Q: The target is a secreted protein with this sequence: MRHIAPITHGIHAGHSTRRTRSTRVTRIVGIATLVVAAAFTGTGTALAQGSGASAAEQKVDGVMVVAGNSCSWTNASTSAAAPDALTVDRTTINAPGGNLACGGGIAATLNNNPAFTFDDAAGTARTDLIDITGRQSFISCRYKATNIVWDRDGVSRKYINRAFTAAKTSGSFLCPGSVTTPAGDASMLFR

The starting design is a 65-residue minibinder: DFSFLERMIEDPRLKRAFEHLIELRKEFKERGFSEEEMRERLRRLKERYRLEDATYEEFLEFVTN

Predicted complex (target, then binder):
């Protein structure tokens, strides 16, 4: 017996969207701008070639807050470019081919290739399924969430989650039976 | 380190059960138990906290790993 508990259950991180609103927006923006600027100064200047209209593949970066711990990945590959329907290749999210990482001693593994559809007129995106296993030490929890809705952030390809609930499909008795991710606790950037 | 799970467990009964199970794990690592003593301790913990969905195999994995 050697199962390790997964920790991808969303957190009721205060189920408070107000925690995402910061009176220190300037400092948070400054930090995010620094990271984005470092990433774009080397590659972003080539965007004039019209990659948005006919790009066969995009990259997607993601961030999610779970029980006060951040999980993130960068540079996952997609099958097409937003707003065309696409899937994300989980082997470019999960180790060893990807860089999905969480704090708090948590290891996460995405078990499916999520499908995304986009509605630019409504300013939304939808994910069919996220099936994910989280592990902390030898404790493993597996969750499924279906029909996740995202709001587009302005005219960017950044998407911010509406609240959704994942149900446990397997794992330790210590794993919560369901986990709710409040609106604003996850985001993805298609680029 | 179980700090993430401790934060995720909102049910006070399960939280106390988890804390007790962590202490049992520490005691086992320090002095060991026979299989029979382990079963009795885990049975008592299951009864004390009404852990009806838990199995002995899950307890054993938790305590010994």
């Amino acid at each position: 017996m050697r199962h390790i508990a997964p920790i991808t259950h969303g957190i009721h991180a205060g189920h408070s969207t107000r925690r995402t609103r910061s009176t220190r927006v300037t400092r948070i923006v400054g930090i995010a701008t620094l990271v984005v600027a470092a990433a774009f100064t080397g590659t972003g200047t080539a965007l004039a070639q019209g990659s948005g209209a006919s790009a066969a593949e995009q990259k997607v970066d993601g961030v999610m807050v779970v029980a006060g711990n951040s999980c993130s990945w960068t540079n996952a590959s997609t099958s097409a470019a937003a707003p065309d329907a696409l899937t994300v290749d989980r082997t470019t999210i999960n180790a060893p081919g990807g860089n999905l990482a969480c704090g708090g001693g948590i290891a996460a593994t995405l078990n499916n290739n999520p499908a995304f559809t986009f509605d630019d007129a409504a300013g939304t995106a939808r994910t069919d399924l996220i099936d994910i296993t989280g592990r902390q030490s030898f404790i493993s929890c597996r969750y499924k969430a279906t029909n996740i809705v995202w709001d587009r952030d302005g005219v960017s390809r950044k998407y911010i989650n509406r609240a959704f609930t994942a149900a446990k499909t397997s794992g330790s008795f210590l794993c919560p039976g369901s986990v709710t991710t409040p609106a604003g606790d996850a985001s993805m950037l298609f680029r | 380190d179980f700090s993430f799970l401790e934060r995720m467990i909102e049910d006070p009964r399960l939280k106390r059960a988890f804390e007790h199970l962590i202490e049992l794990r520490k005691e086992f690592k320090e002095r060991g138990f026979s299989e029979e003593e382990m079963r009795e301790r885990l049975r008592r913990l299951k009864e004390r906290y009404r852990l009806e969905d838990a199995t002995y195999e899950e307890f054993l994995e938790f305590v010994t790993n």

How does it sit?

A: Every structure and binding outcome here is computed rather than measured. The binder rests mainly on its first and fourth helices. In the first, Phe4 lies against target His9, Val66, Ala67 and Ile106, Arg7 hydrogen-bonds to the backbone of target Ala67, and Met8 meets target Ala67, Pro176 and Val179. In the fourth, Glu58 and Phe59 touch target Phe173, while Phe62 covers target Phe138, Ile139 and Leu174.

Q: One variant changes Leu5 to Ala, Ile9 to Val, Leu51 to Asn and Phe59 to Tyr. The first three graze target Gln136, Leu174 and Phe173 respectively, and Phe59 rests on that same Phe173. How is binding affected?

A: Negatively, in the prediction, and no reliable pose emerges. Each edit trims a hydrophobic side chain or adds polarity, which may loosen the nonpolar face. The starting design remains the working design.

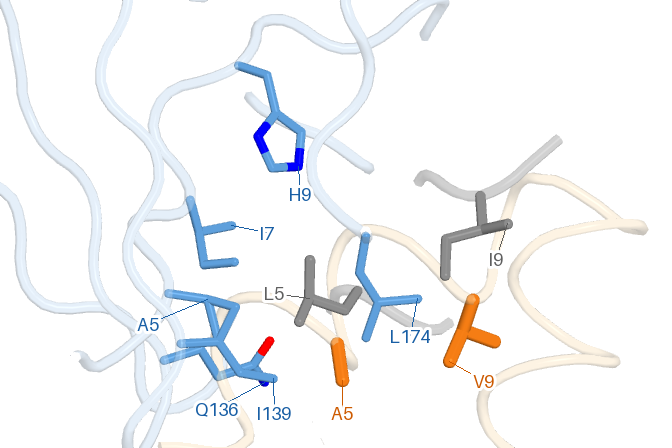
Leu5 to Ala and Ile9 to Val on the earlier pose near target Gln136, Ile139 and Leu174, with old side chains gray, new ones orange and target residues blue. Only one of the repeated predictions is pictured each time, with dashes for its possible hydrogen bonds; some don't hold up in repeat predictions, and the text doesn't count them.

Q: Ser3 makes no lasting target contact, while Met8 meets target Ala67, Pro176 and Val179. Does changing Ser3 to Glu and Met8 to Leu weaken the interaction?

A: No, the modelled interaction tightens, and both edits enter the working design. The pose shifts, with Leu8 against target Pro176 and Glu3 still free. Leucine is less flexible than methionine and may settle more readily, though either edit could be responsible.

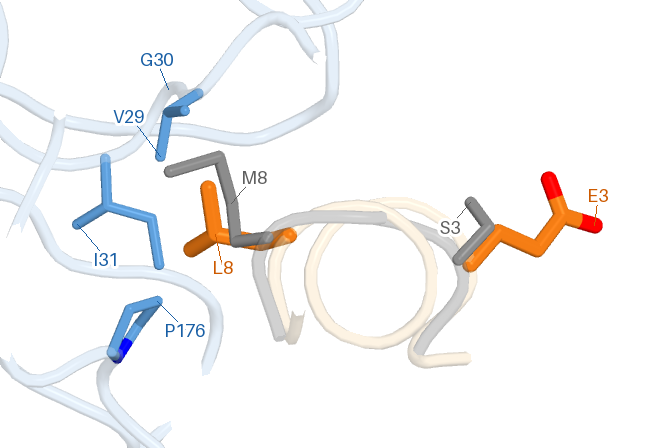
Met8 to Leu and Ser3 to Glu, with target Val29, Ile31 and Pro176.

Q: Leu21, in the second helix, now touches target Phe173. Does changing Leu21 to Met tend to improve or spoil binding?

A: It is predicted to spoil it badly, leaving no dependable pose, so Leu21 stays. Both residues are hydrophobic, which suggests that leucine's branched shape matters here.

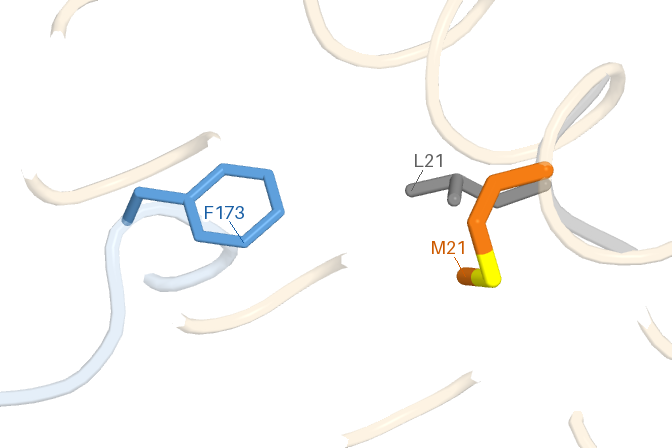
Leu21 to Met on the earlier pose, beside target Phe173.

Q: Phe18 lies against target Leu174, and Arg41, in the third helix, has no regular target partner. Any binding benefit from Phe18 to Leu with Arg41 to Lys?

A: Yes, a predicted benefit, and both are carried forward. Leu18 keeps the contact with target Leu174, and Lys41 stays free. The pose shifts, bringing binder Phe28 onto target Ile4, Ala5 and Pro6. The smaller residue at 18 may permit that reseating, but neither edit appears alone.

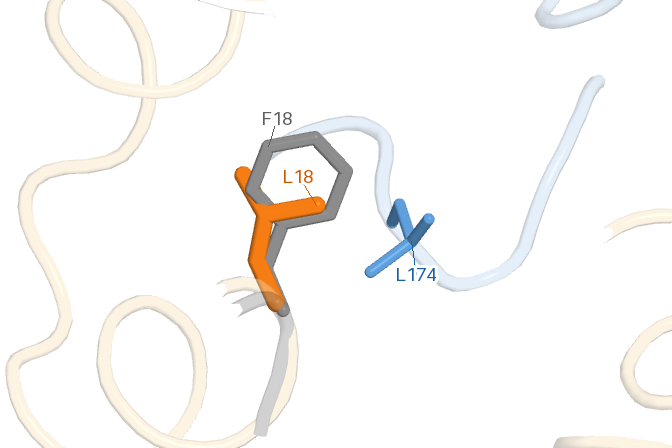
Phe18 to Leu, beside target Leu174.

Q: Ile9 touches target Pro176, and Phe62 covers target Phe138, Ile139 and Leu174. What happens to binding with Ile9 to Trp and Phe62 to Tyr?

A: Predicted binding falls sharply, with no trustworthy pose, and the variant is dropped. Tryptophan may be too bulky, or tyrosine's hydroxyl may be buried among nonpolar residues without a partner.

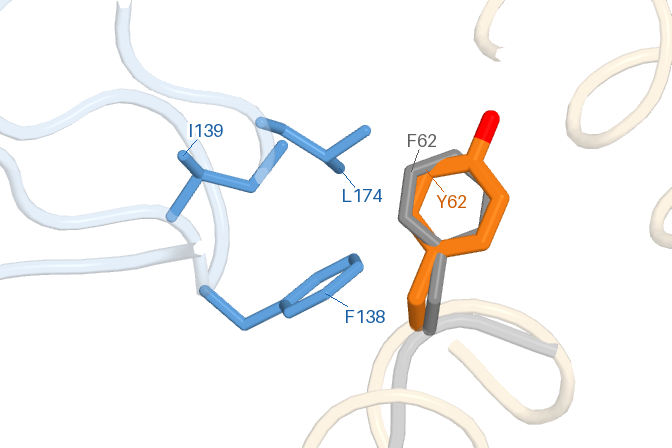
Phe62 to Tyr, with target Phe138, Ile139 and Leu174.

Q: Phe28 rests on target Ile4, Ala5 and Pro6, while Glu61 only brushes target Phe138. Do Phe28 to Lys and Glu61 to Leu weaken the interaction?

A: No, it is essentially unaffected in the model, and the working design stays as it is. The pose moves, Lys28 finds no stable contact, and binder Phe33 and Glu35 lose their backbone bonds to target Arg2, His3 and Ile4. Meanwhile, Leu61 settles on target Phe138 and binder Arg7 bonds to target Asn69. The gains may offset the losses.

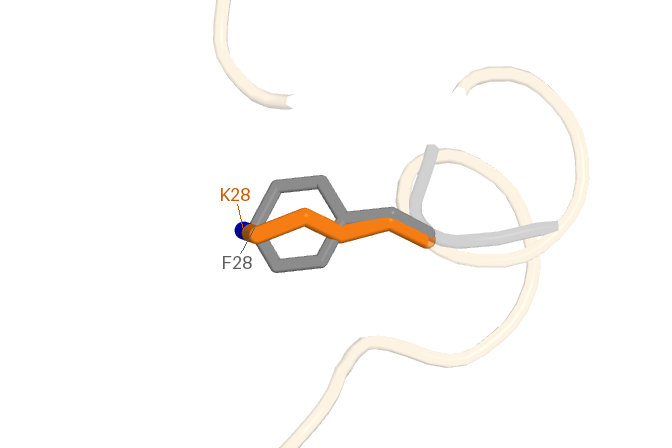
Phe28 to Lys, with no target residue near enough to draw.

Q: Arg7 hydrogen-bonds to the backbone of target Ala67. Is Arg7 to Ile likely to improve or spoil binding?

A: It spoils it, by prediction, so Arg7 is retained. Ile7 touches target Ala67, but its side chain cannot donate a hydrogen bond. The pose shifts, and binder Asp1, Phe4 and Leu8 lose contact with target Gln136, Asn69 and Ala67 respectively. The arginine probably helps position the whole first helix.

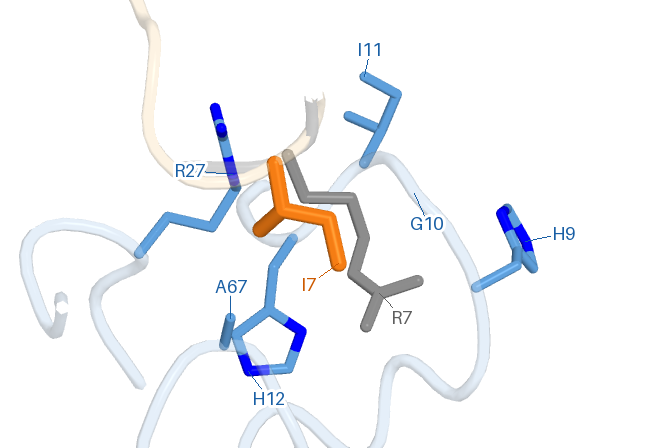
Arg7 to Ile, with target His9, Arg27 and Ala67.

Q: The backbone of loop residue Phe33 bonds to target His3 and Ile4, and Glu58 leans on target Phe173. Is there any benefit from Phe33 to Trp and Glu58 to Thr?

A: None. The pair is a large predicted liability and is discarded. Thr58 still touches target Phe173, but the pose shifts, Trp33 loses its hold, and binder Phe28 leaves target Ile4, Ala5 and Pro6. The larger ring may displace the loop, or threonine, a poor helix former, may disturb the fourth helix.

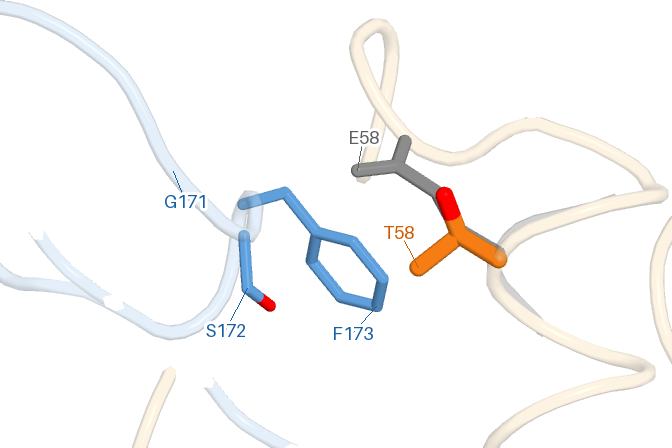
Glu58 to Thr, with target Gly171, Ser172 and Phe173.

Q: Phe2 touches target Phe138, Lys29 grazes target Pro6 and His9, Phe33 bonds to target His3 and Ile4, and Glu36 touches target Met1. How is binding affected by Phe2 to Tyr, Lys29 to Tyr, Phe33 to Tyr and Glu36 to Arg?

A: Very negatively, as computed, so none is kept. Tyr2 moves to target Ile139, Tyr29 meets target Pro6, and binder Arg7 gains packing against target Ala67. Tyr33 keeps only its bond to target Ile4, and Arg36 has no stable partner. These contacts don't clearly explain so large a drop.

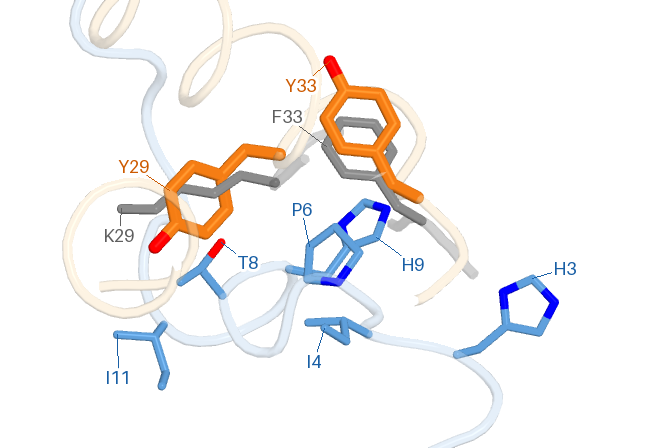
Lys29 to Tyr and Phe33 to Tyr, with target His3, Ile4, Pro6 and His9.

Q: Glu3 now skims target Gln136, and Leu8 nestles against target Ala67, Pro176 and Val179. Do Glu3 to Gln and Leu8 to Thr weaken the interaction?

A: Yes, the prediction is much weaker, with no reliable pose, and the working design stands. Threonine is short and polar for this hydrophobic patch, although losing the charge at 3 may contribute.

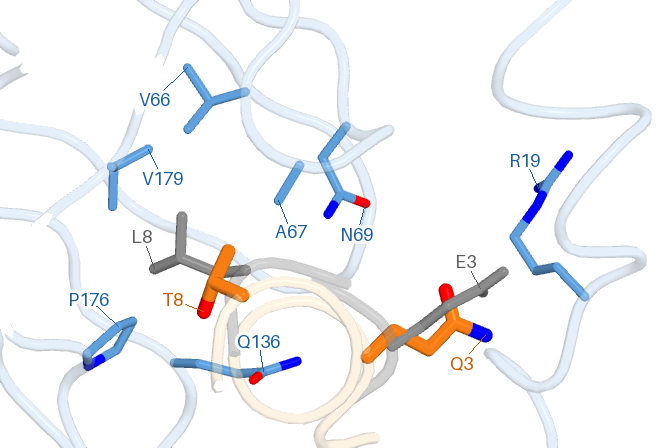
Leu8 to Thr and Glu3 to Gln, with target Ala67, Gln136, Pro176 and Val179.

Q: Another variant changes Phe2 to Leu, Leu8 to Val, Leu51 to Phe and Asn65 to His. Phe2 and Asn65 touch target Phe138, Asn65 also makes a backbone hydrogen bond with target His9, Leu8 fills the patch by target Pro176, and Leu51 grazes target Phe173. Does this improve or spoil binding?

A: It is expected to spoil it severely, and no convincing pose forms, so it is set aside. Valine, like threonine, is shorter than leucine and branches near the backbone, which may suit this helical site poorly. The other edits prevent firm blame.

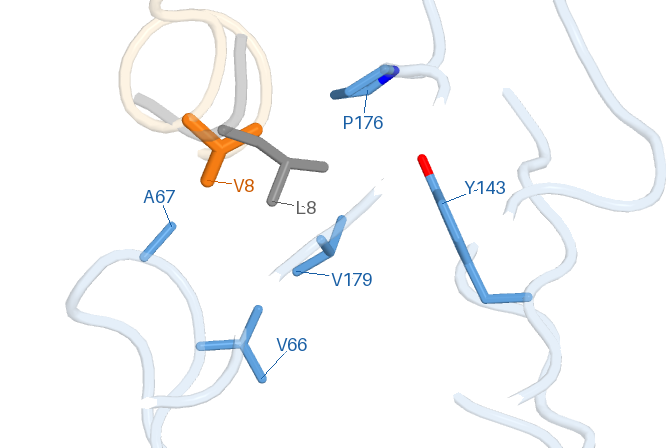
Leu8 to Val on the earlier pose, with target Ala67, Pro176 and Val179.

Q: Leu5 lies on target Ile139 and Leu174 and makes a backbone hydrogen bond with target Gln136. Asn65 contacts target His9 and Phe138. Any benefit from Leu5 to Phe and Asn65 to Gln?

A: None. The model makes them a liability, and neither is adopted. Phe5 touches target Gln136, Ile139 and Cys141, and Gln65 touches target His9 and Phe138, but both hydrogen bonds disappear. The larger side chains may hold the chains slightly out of register.

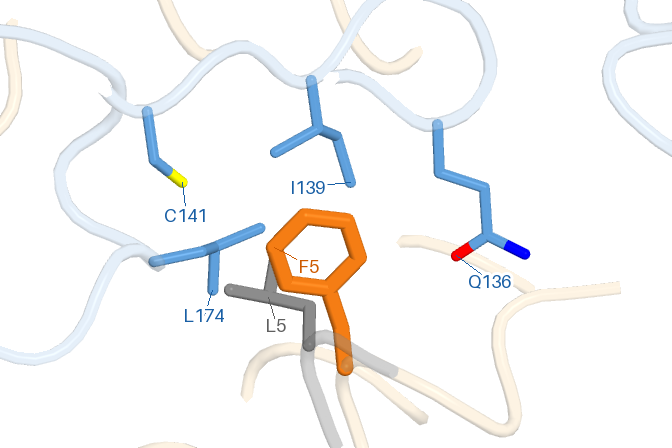
Leu5 to Phe, with target Gln136, Ile139, Cys141 and Leu174.

Q: Arg7 bonds to the backbone of target Ala67, and Asn65 bonds to target His9 while touching target Phe138. What do Arg7 to Glu and Asn65 to Ala do to binding?

A: They lower it greatly in the prediction and are rejected. Glu7 and Ala65 still touch target Ala67 and Phe138 respectively, but without the hydrogen bonds. As the pose shifts, binder Leu5 leaves target Leu174 and binder Phe28 leaves target Ile4 and Ala5. Glutamate, like isoleucine, lacks the side-chain donor this site seems to need.

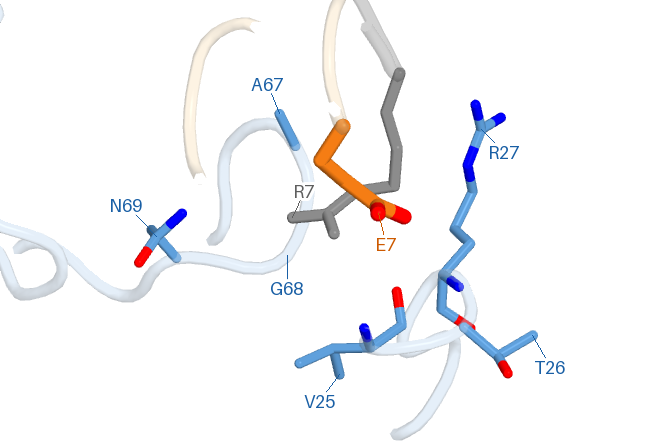
Arg7 to Glu, with target Arg27, Ala67, Gly68 and Asn69.

Q: Ile9 rests on target Pro176, and Glu35 pairs backbone to backbone with target Arg2. Do Ile9 to Leu and Glu35 to Tyr weaken the interaction?

A: Yes, the computed interaction weakens greatly, with no credible pose, so both original residues stay. Tyrosine removes a negative charge beside a target arginine, and leucine branches differently from isoleucine. Either could matter.

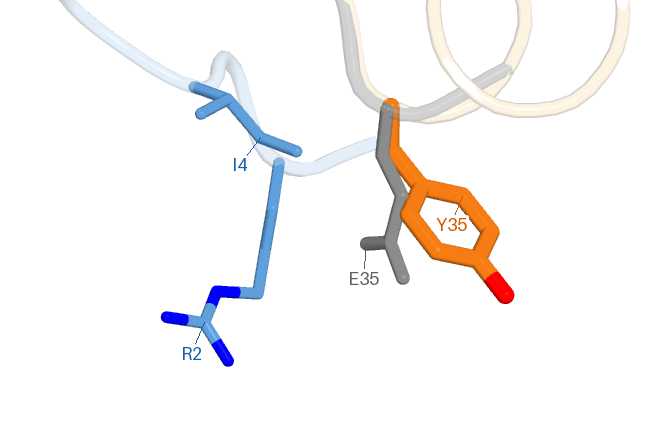
Glu35 to Tyr on the earlier pose, with target Arg2 and Ile4.

Q: Ile9 meets target Pro176, Phe33 bonds to target His3 and Ile4, Ala54 touches target Phe173, and Glu61 brushes target Phe138. Do Ile9 to Thr, Phe33 to Arg, Ala54 to Arg and Glu61 to Leu improve or spoil binding?

A: They are predicted to spoil it badly, leave no dependable pose, and are not kept. Leu61 appeared earlier in a neutral variant, so suspicion falls more on the polar or charged replacements of hydrophobic residues.

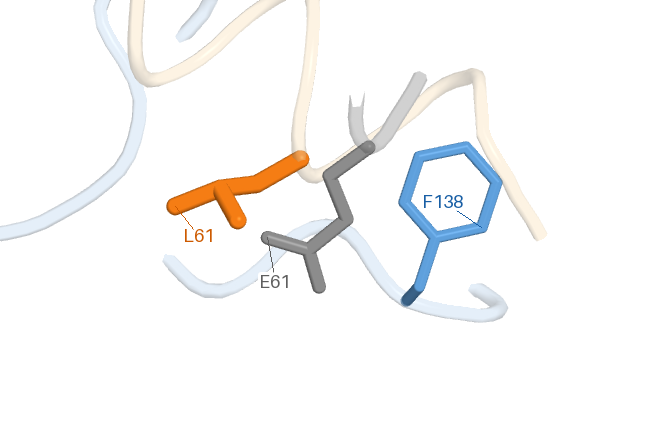
Glu61 to Leu on the earlier pose, beside target Phe138.

Q: Glu6, in the first helix, has no lasting target contact. Any binding benefit from Glu6 to Tyr?

A: Yes, a predicted benefit, and Tyr6 joins the working design. It makes no lasting target contact either, so the contacts don't explain the gain.

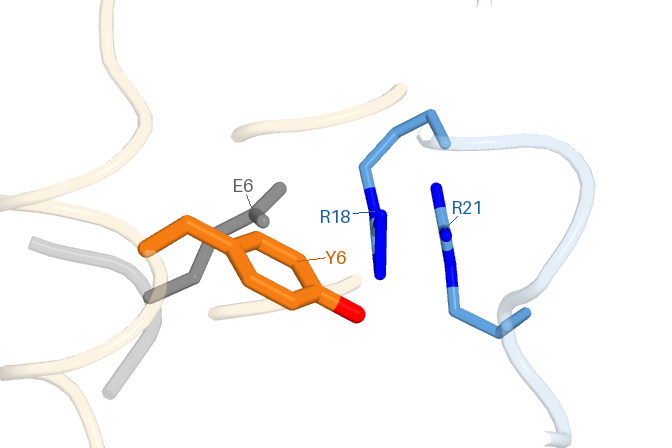
Glu6 to Tyr, with target Arg18 and Arg21.

Q: Phe4 lies on target Val66, Ala67, Asn69 and Ile106, and Ala54 touches target Phe173. Tyr6 and, in this pose, Phe28 lack stable contacts. How is binding affected by Phe4 to Asp, Tyr6 to Trp, Phe28 to Leu and Ala54 to Met?

A: Very negatively, according to the model, with no reliable pose, and the working design is unchanged. Aspartate puts a charge where a ring covered a largely nonpolar surface, making it the likeliest cause, though it is not isolated.

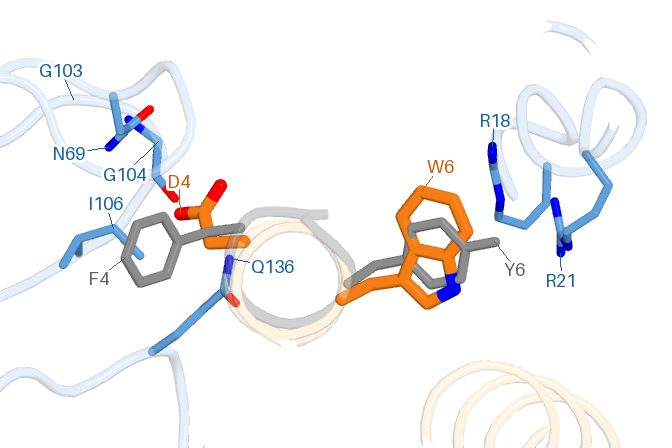
Phe4 to Asp and Tyr6 to Trp on the earlier pose, with target Arg18, Arg21, Asn69 and Ile106.

Q: Glu10, Leu42 and Leu45 have no regular target partners, and Glu61 brushes target Phe138. Do Glu10 to Lys, Leu42 to Tyr, Leu45 to Phe and Glu61 to Gln weaken the interaction?

A: No, the predicted interaction tightens, and all four are carried forward. Lys10 and Tyr42 remain free, while Gln61 settles against target Phe138. Phe45 and binder Leu51 now rest on target Phe173, which binder Phe59 leaves. A new aromatic contact and an uncharged neighbor for target Phe138 may both help, but the credit cannot be divided.

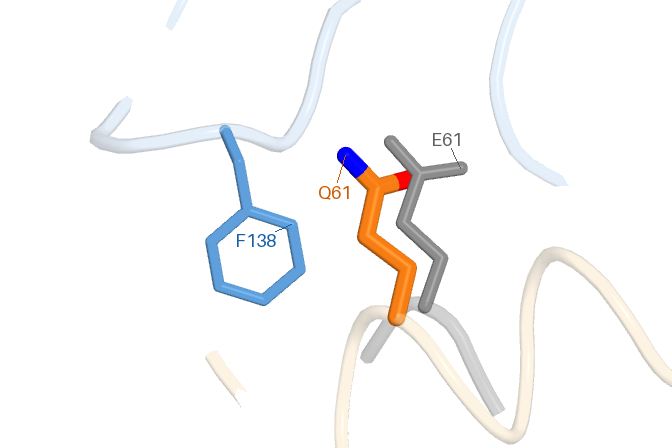
Glu61 to Gln, beside target Phe138.

Q: Which design is best overall?

A: That last variant, predicted to bind far better than the start, with a confidently modelled interface: DFEFLYRLIKDPRLKRALEHLIELRKEFKERGFSEEEMREKYRRFKERYRLEDATYEEFLQFVTN

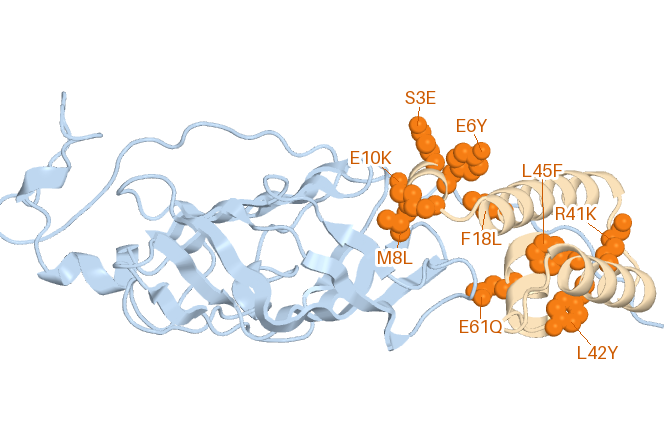
The final complex, with the target pale blue, the binder pale orange and side chains that differ from the start as orange spheres.

Q: What does this target want from a binder?

A: The predictions favor well-fitted hydrophobic side chains on several patches. Binder Phe4 covers target Val66, Ala67 and Ile106, while Leu8 and Ile9 meet target Pro176. Binder Leu21, Phe45, Leu51 and Ala54 surround target Phe173, and Leu5, Leu14, Leu18 and Phe62 gather on target Leu174. Binder Phe2, Phe62, Asn65 and an uncharged Gln61 flank target Phe138.

They also favor a few polar anchors. Binder Arg7 donates hydrogen bonds to target Ala67 and Asn69, the backbone at Phe33 pairs with target His3 and Ile4, and Glu35 forms a salt bridge with target Arg2. Tyr6 is favored for reasons that remain unclear.

The clearest things to avoid, each predicted from a lone edit, are methionine at binder position 21 and isoleucine in place of the donor at 7. Combined edits also argue against short side chains at 8, charge at 4, and replacing Ile9 or Phe33. On these patches, shape appears to matter as much as hydrophobicity.